# Redesigning a nanobody against a Trm112 family protein

The target is a Trm112 family protein from Nitrospirota, possibly just one domain of it.

Target sequence: MAERTEAKRPVNIDKELLAILCCPDTKQDVSLADEALIAKLNEAVTRGQLKNRANKPVTESLDGGLIRGDRKILYPIREDIPVMLIEEGIPLEGMI

Starting nanobody, 112 residues: EVQLVESGGGLVQAGGSLRLSCVASGITSLSPYVAWYRQPPGNERDWVATIYLDRTKYADSVKGRFTVSRDNAKNTLYLQMNSLEPEDTATYYCWDYQAQIWGQGTLVTVSS

Predicted structure:
Amino acid sequence: MAERTEAKRPVNIDKELLAILCCPDTKQDVSLADEALIAKLNEAVTRGQLKNRANKPVTESLDGGLIRGDRKILYPIREDIPVMLIEEGIPLEGMI
Amino acid sequence: EVQLVESGGGLVQAGGSLRLSCVASGITSLSPYVAWYRQPPGNERDWVATIYLDRTKYADSVKGRFTVSRDNAKNTLYLQMNSLEPEDTATYYCWDYQAQIWGQGTLVTVSS
């Protein structure tokens, strides 16, 4: 059973390092996703209903995410580390 | 198993230059998102430079003197260090943000 700790604050990433990041596939800008979207995604994680672009279940909860400017893909943030791999991107179709 | 191996450290006089290398070995490549850190003797590990895809960022203390680059064909990350100062003395580590692994470090000593 995973122990859940409520996140009370945004993910802590250095602003200059955040500014360097973009979608690794399309190079579109990314920005921090709001907490409501992350909570909704984590509900789907709990139900085993969230998959990444590799069509693999996302089994770990997200601490945050970087949403692509077109709002179609989110890249997870775990332990303040953005996961900037194409296959780990989370399609947001049906979630927003 | 994945390992990062730094090399190119040594003793150099102030004003000199060194080029560090970090080679990923094992069954995986360096990710697009990698960095150099350094740990001065008796101090915390400090960020030096990051490269993500074709984008770079530098700590203020090294900007203009250090250049990070990569050669994907050789699976290697580089740090070109020019105009070295005694304050640059440290063990230099590479870090792969995606694999979450450190190299073993290479010692750079800059004498005055």
């Amino acid at each position: 059973m995973a122990e859940r700790t409520e996140a009370k604050r945004p993910v802590n990433i250095d602003k200059e390092l955040l500014a360097i990041l973009c979608c690794p596939d399309t190079k579109q800008d990314v920005s921090l996703a709001d907490e409501a979207l992350i909570a909704k995604l984590n509900e789907a994680v709990t139900r085993g209903q969230l998959k990444n672009r590799a069509n693999k279940p996302v089994t770990e909860s997200l601490d945050g995410g970087l949403i692509r400017g077109d709002r179609k893909i989110l890249y997870p943030i775990r332990e303040d580390i953005p996961v900037m791999l194409i296959e780990e991107g989370i399609p947001l179709e049906g979630m927003i | 198993e994945v390992q990062l191996v730094e090399s190119g450290g040594g003793l150099v006089q102030a004003g000199g230059s060194l080029r560090l290398s970090c080679v990923a070995s094992g069954i995986t490549s360096l990710s697009p998102y990698v960095a150099w850190y350094r740990q001065p003797p008796g101090n915390e590990r400090d960020w030096v430079a990051t490269i993500y895809l074709d984008r770079t960022k530098y700590a203020d203390s090294v900007k203009g003197r250090f250049t990070v680059s990569r050669d994907n064909a050789k699976n290697t990350l580089y740090l070109q260090m020019n105009s070295l100062e005694p304050e640059d003395t440290a063990t230099y580590y590479c870090w792969d943000y995606q694999a979450q692994i450190w190299g073993q470090g290479t010692l750079v000593t800059v004498s005055s």

All structures and binding outcomes here come from computer prediction, with nothing measured in the lab. Residues are numbered sequentially along each chain, not by an antibody scheme.

The nanobody starts against a short target helix and nearby loops. Its Y33, in CDR1, rests on the target's L21, P82 and M84, while framework W47 and CDR2's T50 touch the target's L17. Also in CDR2, Y52, L53, R55 and K57 cover target residues between I20 and K27, with Y52 and R55 hydrogen-bonding to the backbone. In CDR3, Q98 bonds to the backbone of the target's P82 and M84, and Q100 leans on its I81.

1. What does Y33F do in CDR1? The variant is predicted to bind more tightly and becomes the best design so far. The ring keeps the target's L21, P82 and M84 and adds L17, which the nanobody's W47 releases. These neighbors are all nonpolar, so a ring without a hydroxyl probably suits them better.

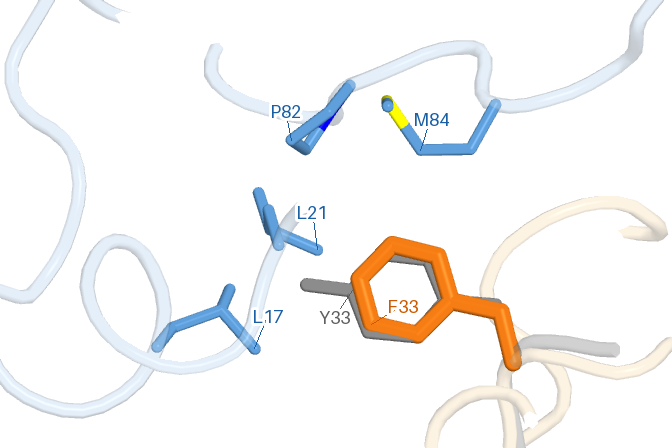
Y33F beside the target's L17, L21, P82 and M84, with the old side chain gray, the new one orange and target residues blue. Here and below, any dashes link polar atoms that lie close in one sampled model; a bond that most other predictions lack is treated as absent in the text.

2. How does Y52H/L53I/R55W fare in CDR2? It underperforms badly in silico, with no reliable placement on the target. The mutations replace the side chains that bond to the backbone of the target's C22 and I20, plus the leucine against its K27. Losing those bonds could matter, but no single change can be blamed.

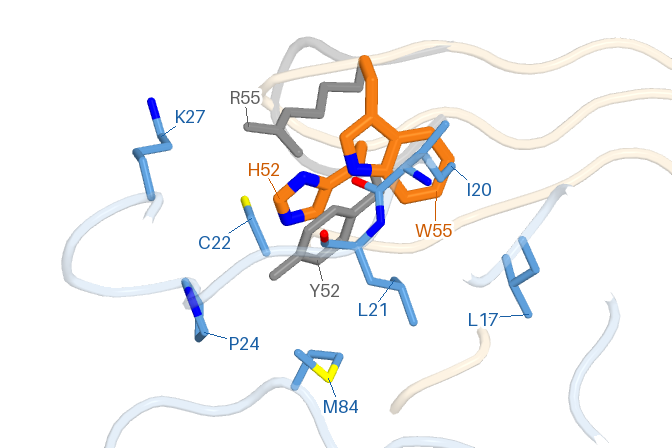
Y52H and R55W laid onto the earlier pose, near the target's I20, L21, C22 and M84.

3. What about L53Y alone? It comes out behind in the prediction. Leucine lies against the target's K27, whereas tyrosine meets P24 instead. A ring on proline is often a good pairing, but here it apparently fails to make up for leaving the lysine.

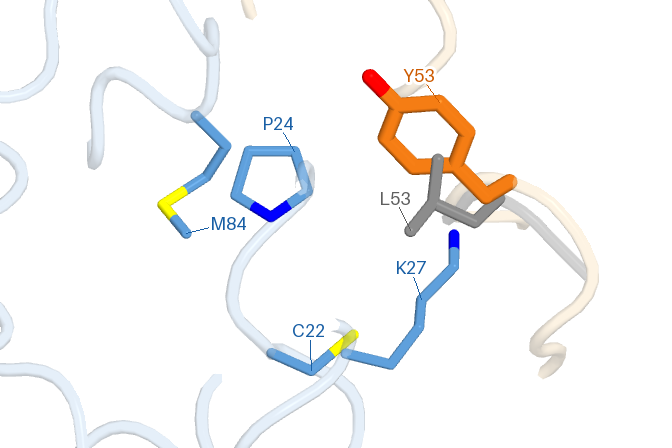
L53Y with the target's C22, P24, K27 and M84.

4. And L53F/K57Y/A99R, spanning CDR2 and CDR3? This variant is superior by the score, and all three mutations carry forward. F53 reaches both P24 and K27 on the target. Y57 retains the lysine's contacts with the target's E16 and I20 and adds L17. R99 makes no lasting contact, though neighboring Q98 gains a backbone bond to the target's L85. Broader nonpolar packing may help, but the credit belongs to the set.

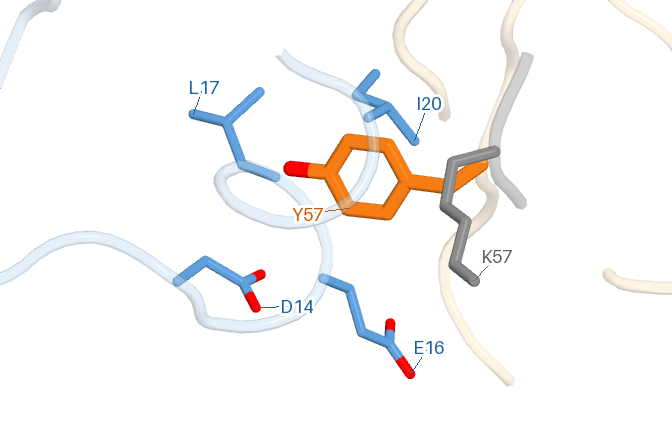
K57Y with the target's D14, E16, L17 and I20.

5. Where does Y57V lead? Predicted binding is much weaker. Valine touches the same target residues, E16, L17 and I20, but the nanobody shifts. Its W47 and T50 move onto the target's L17, while F33 loses L17, F53 loses P24 and R55 loses C22. Perhaps this short, branched side chain reaches the helix only at the expense of the fit elsewhere.

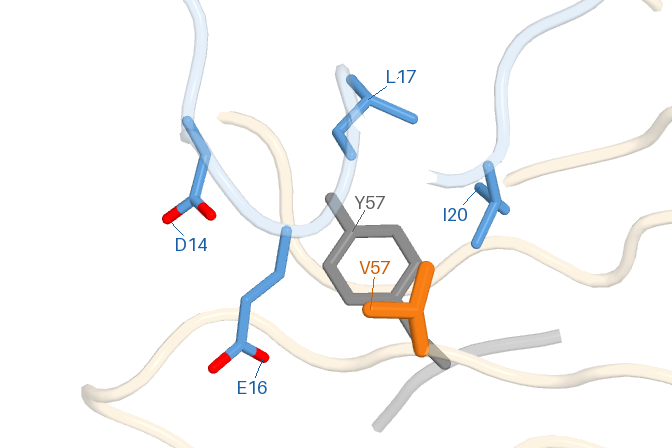
Y57V with the target's D14, E16, L17 and I20.

6. What happens with Q100Y in CDR3? The mutation is predicted to diminish binding sharply. Tyrosine leaves the target's I81 for V83 and L85, and the nanobody's Q98 loses its bond to the P82 backbone. Y52 and R55 also shed contacts, and the nanobody's D60 ends up near the target's E16, pairing like charges. The bulky ring seems to unsettle the wider interface.

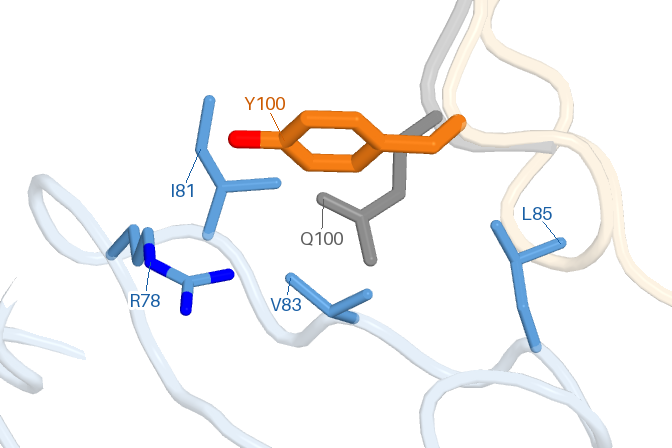
Q100Y near the target's R78, I81, V83 and L85, with the old binder laid onto the new pose.

7. How does R55A/Y57R/Y58R compare? It falls far behind in the prediction. R57 forms a salt bridge with the target's E16 but gives up L17. A55 still touches the target's I20, without arginine's backbone bond or its contact with C22, and R58 finds no steady partner. The pose shifts too. The new charge pair evidently does not offset the combined losses.

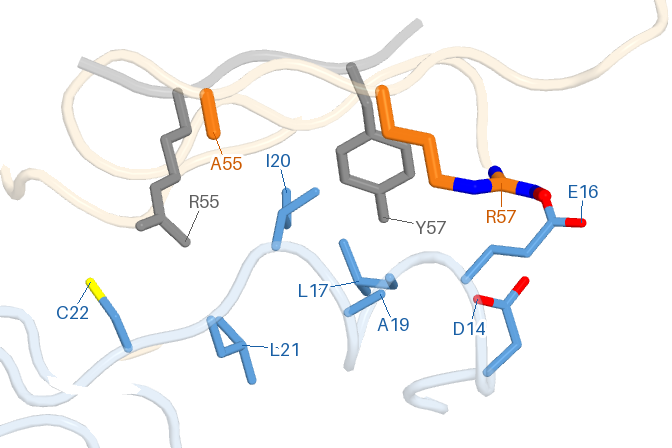
Y57R and R55A near the target's E16, L17, I20 and C22.

8. What does Y57L bring? It outperforms the best design so far in silico and takes its place. Leucine stays on the target's E16 and L17 and lets go of I20, so extra contact is not the explanation. Longer than valine and smaller than tyrosine, it may simply fit this face of the helix more comfortably.

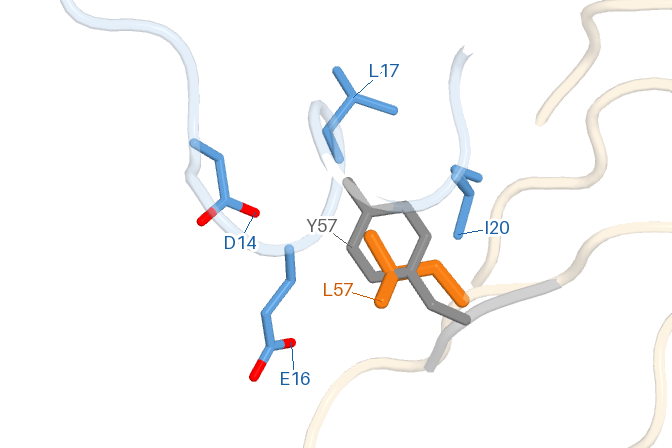
Y57L with the target's D14, E16, L17 and I20.

9. Does T56S matter in CDR2? Predicted binding is essentially unchanged, and threonine stays. Both residues only graze the target's I20, so the methyl group that distinguishes them probably contributes little.

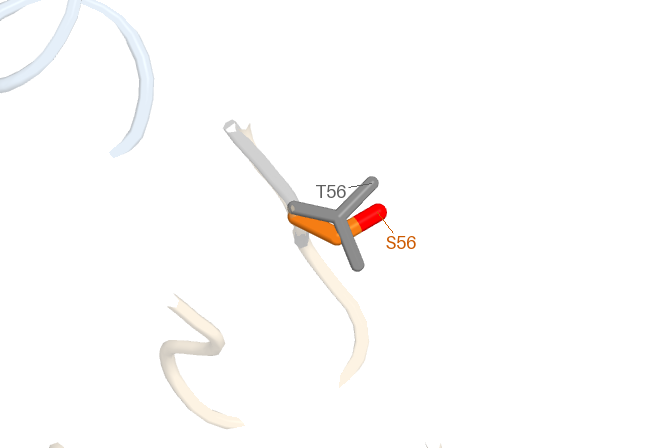
T56S, with no target residue close enough to be drawn.

10. What comes of L57Y/W95F/Q98P? The variant is far inferior by the score, and its pose is uncertain. Tyrosine at 57 has already supported a stable pose, and W95 only brushes the target's I81. Proline, however, cannot donate the hydrogen bonds that Q98 makes to the backbone of the target's P82, M84 and L85. That makes Q98P the leading suspect, though it is not tested alone.

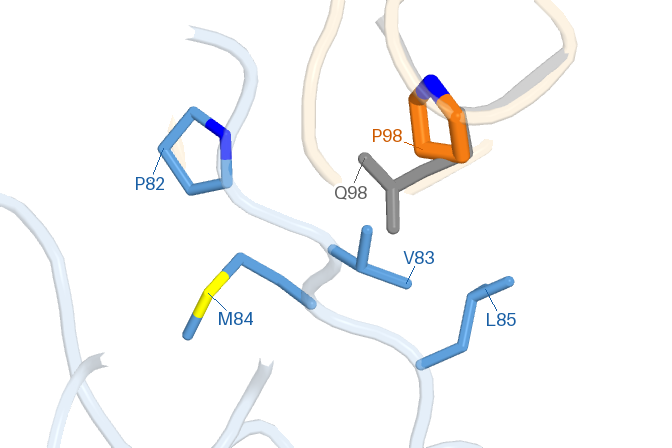
Q98P laid onto the earlier pose, beside the target's P82, V83, M84 and L85.

11. How about F53R? It is predicted to bind far more weakly, with no dependable pose. Phenylalanine lies across the target's P24 and K27. Arginine would swap that nonpolar surface for a positive charge near a lysine, a plausible source of trouble.

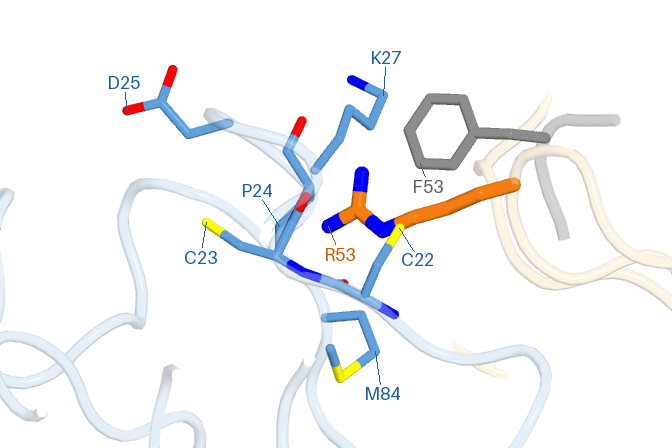
F53R laid onto the earlier pose, near the target's P24, D25 and K27.

12. What is the effect of Y97F in CDR3? The variant underperforms by a wide margin in silico. Either ring merely skims the target's I81, and the only new contact is between the nanobody's L57 and the target's I20. The contacts leave this drop unexplained.

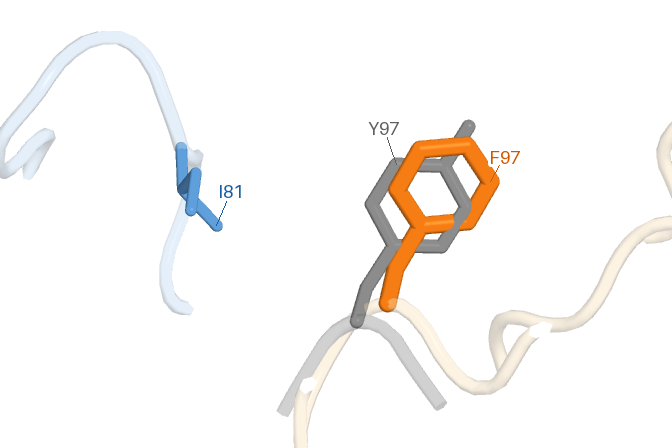
Y97F with the target's I81.

13. Where does F33S/Y52R/F53I land? It comes out far behind in the prediction, without a convincing placement. Three aromatic rings go at once, which together cover the target's L17, I20, L21, C22, P24, K27, P82 and M84. Small, polar serine and charged arginine look ill suited to this mostly nonpolar surface, although their effects cannot be separated from the isoleucine's.

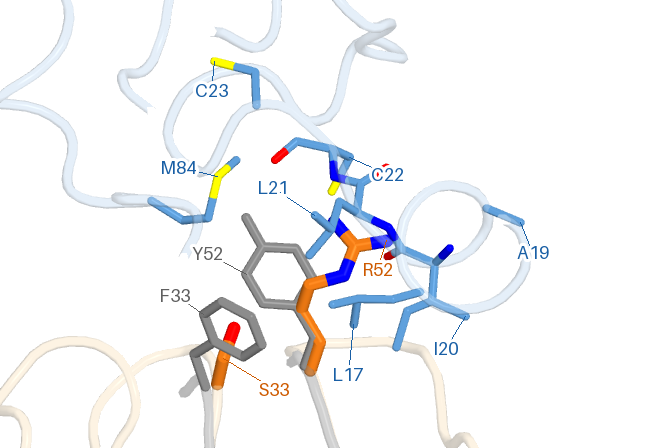
Y52R and F33S laid onto the earlier pose, near the target's L17, I20, L21, C22 and M84.

14. What does L57Q change? It is predicted to diminish binding greatly. Glutamine hydrogen-bonds to the target's E16 and touches I20, but abandons L17. Across the interface, the nanobody's Q98 loses its bond to the target's P82 and its contact with V83. Nonpolar packing on the helix appears to be worth more than a polar link to the glutamate.

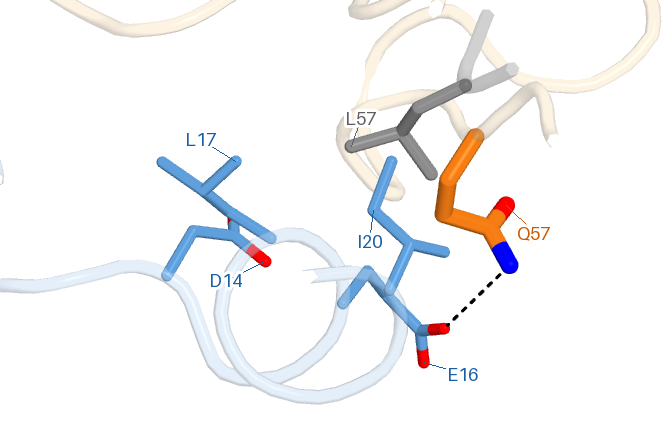
L57Q with the target's D14, E16, L17 and I20.

15. How does Q100Y behave with leucine at 57? It is again far inferior by the score. This time tyrosine keeps the target's I81 and adds a hydrogen bond to the backbone of its R78. Those contacts do not account for the loss, but the result holds in both backgrounds.

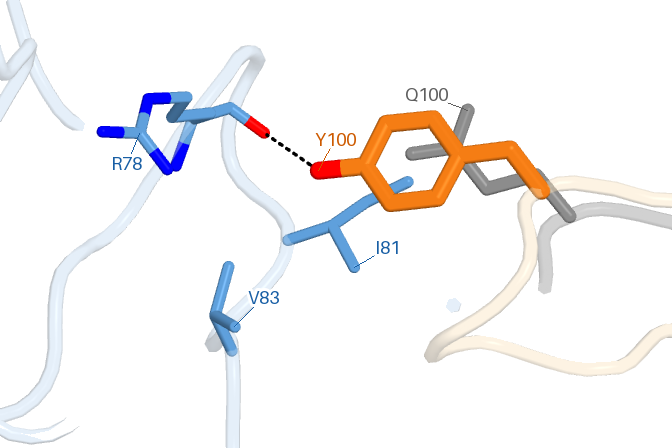
Q100Y with the target's R78, I81 and V83.

16. And Y52W/T56L/Q98Y? Predicted binding is far weaker, and no trustworthy pose emerges. Position 56 is peripheral, but Y52 and Q98 each combine packing with hydrogen bonds to the target's backbone, at C22 and along P82 to L85 respectively. Larger replacements may not preserve that geometry, though the mutations are only seen together.

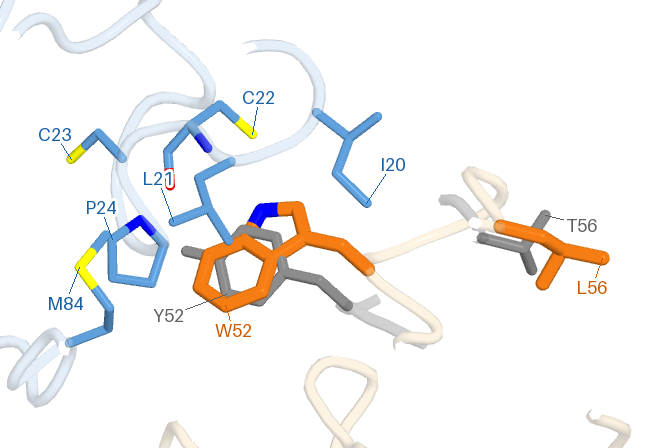
Y52W and T56L laid onto the earlier pose, near the target's I20, L21, C22 and M84.

The best design overall is variant 8, which carries Y33F/L53F/K57L/A99R. It is predicted to bind far more tightly than the starting nanobody, and its interface is modelled with confidence.

Final sequence: EVQLVESGGGLVQAGGSLRLSCVASGITSLSPFVAWYRQPPGNERDWVATIYFDRTLYADSVKGRFTVSRDNAKNTLYLQMNSLEPEDTATYYCWDYQRQIWGQGTLVTVSS

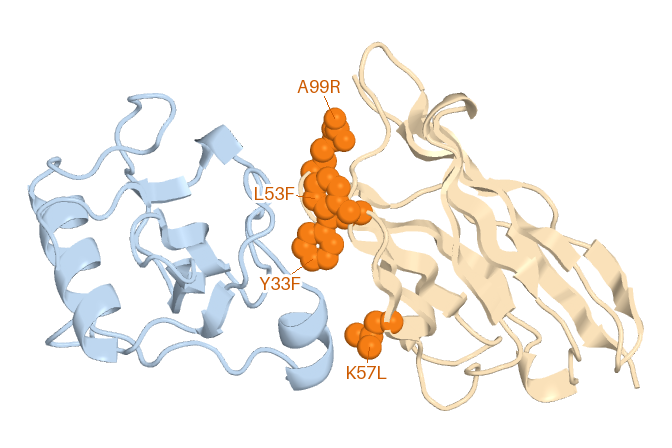
The final complex, with the target pale blue, the nanobody pale orange and side chains that differ from the start as orange spheres.

For this target, the predictions favor nonpolar side chains of the right shape, alongside hydrogen bonds to exposed backbone. On the nanobody, that means phenylalanine at 33 against the target's L17, L21, P82 and M84, phenylalanine at 53 across its P24 and K27, and leucine at 57 on its E16 and L17. The favored design also keeps Y52, R55 and Q98, which bond to the target's backbone at C22, at I20 and along the P82 loop, although these three are only ever replaced in combinations. Position 56 tolerates serine, and R99 has no demonstrated role of its own.

The predictions argue against tyrosine or arginine at 53, valine or glutamine at 57, phenylalanine in place of Y97, and tyrosine in place of Q100. They also caution against chasing a bond to the target's E16 at the cost of packing on its L17.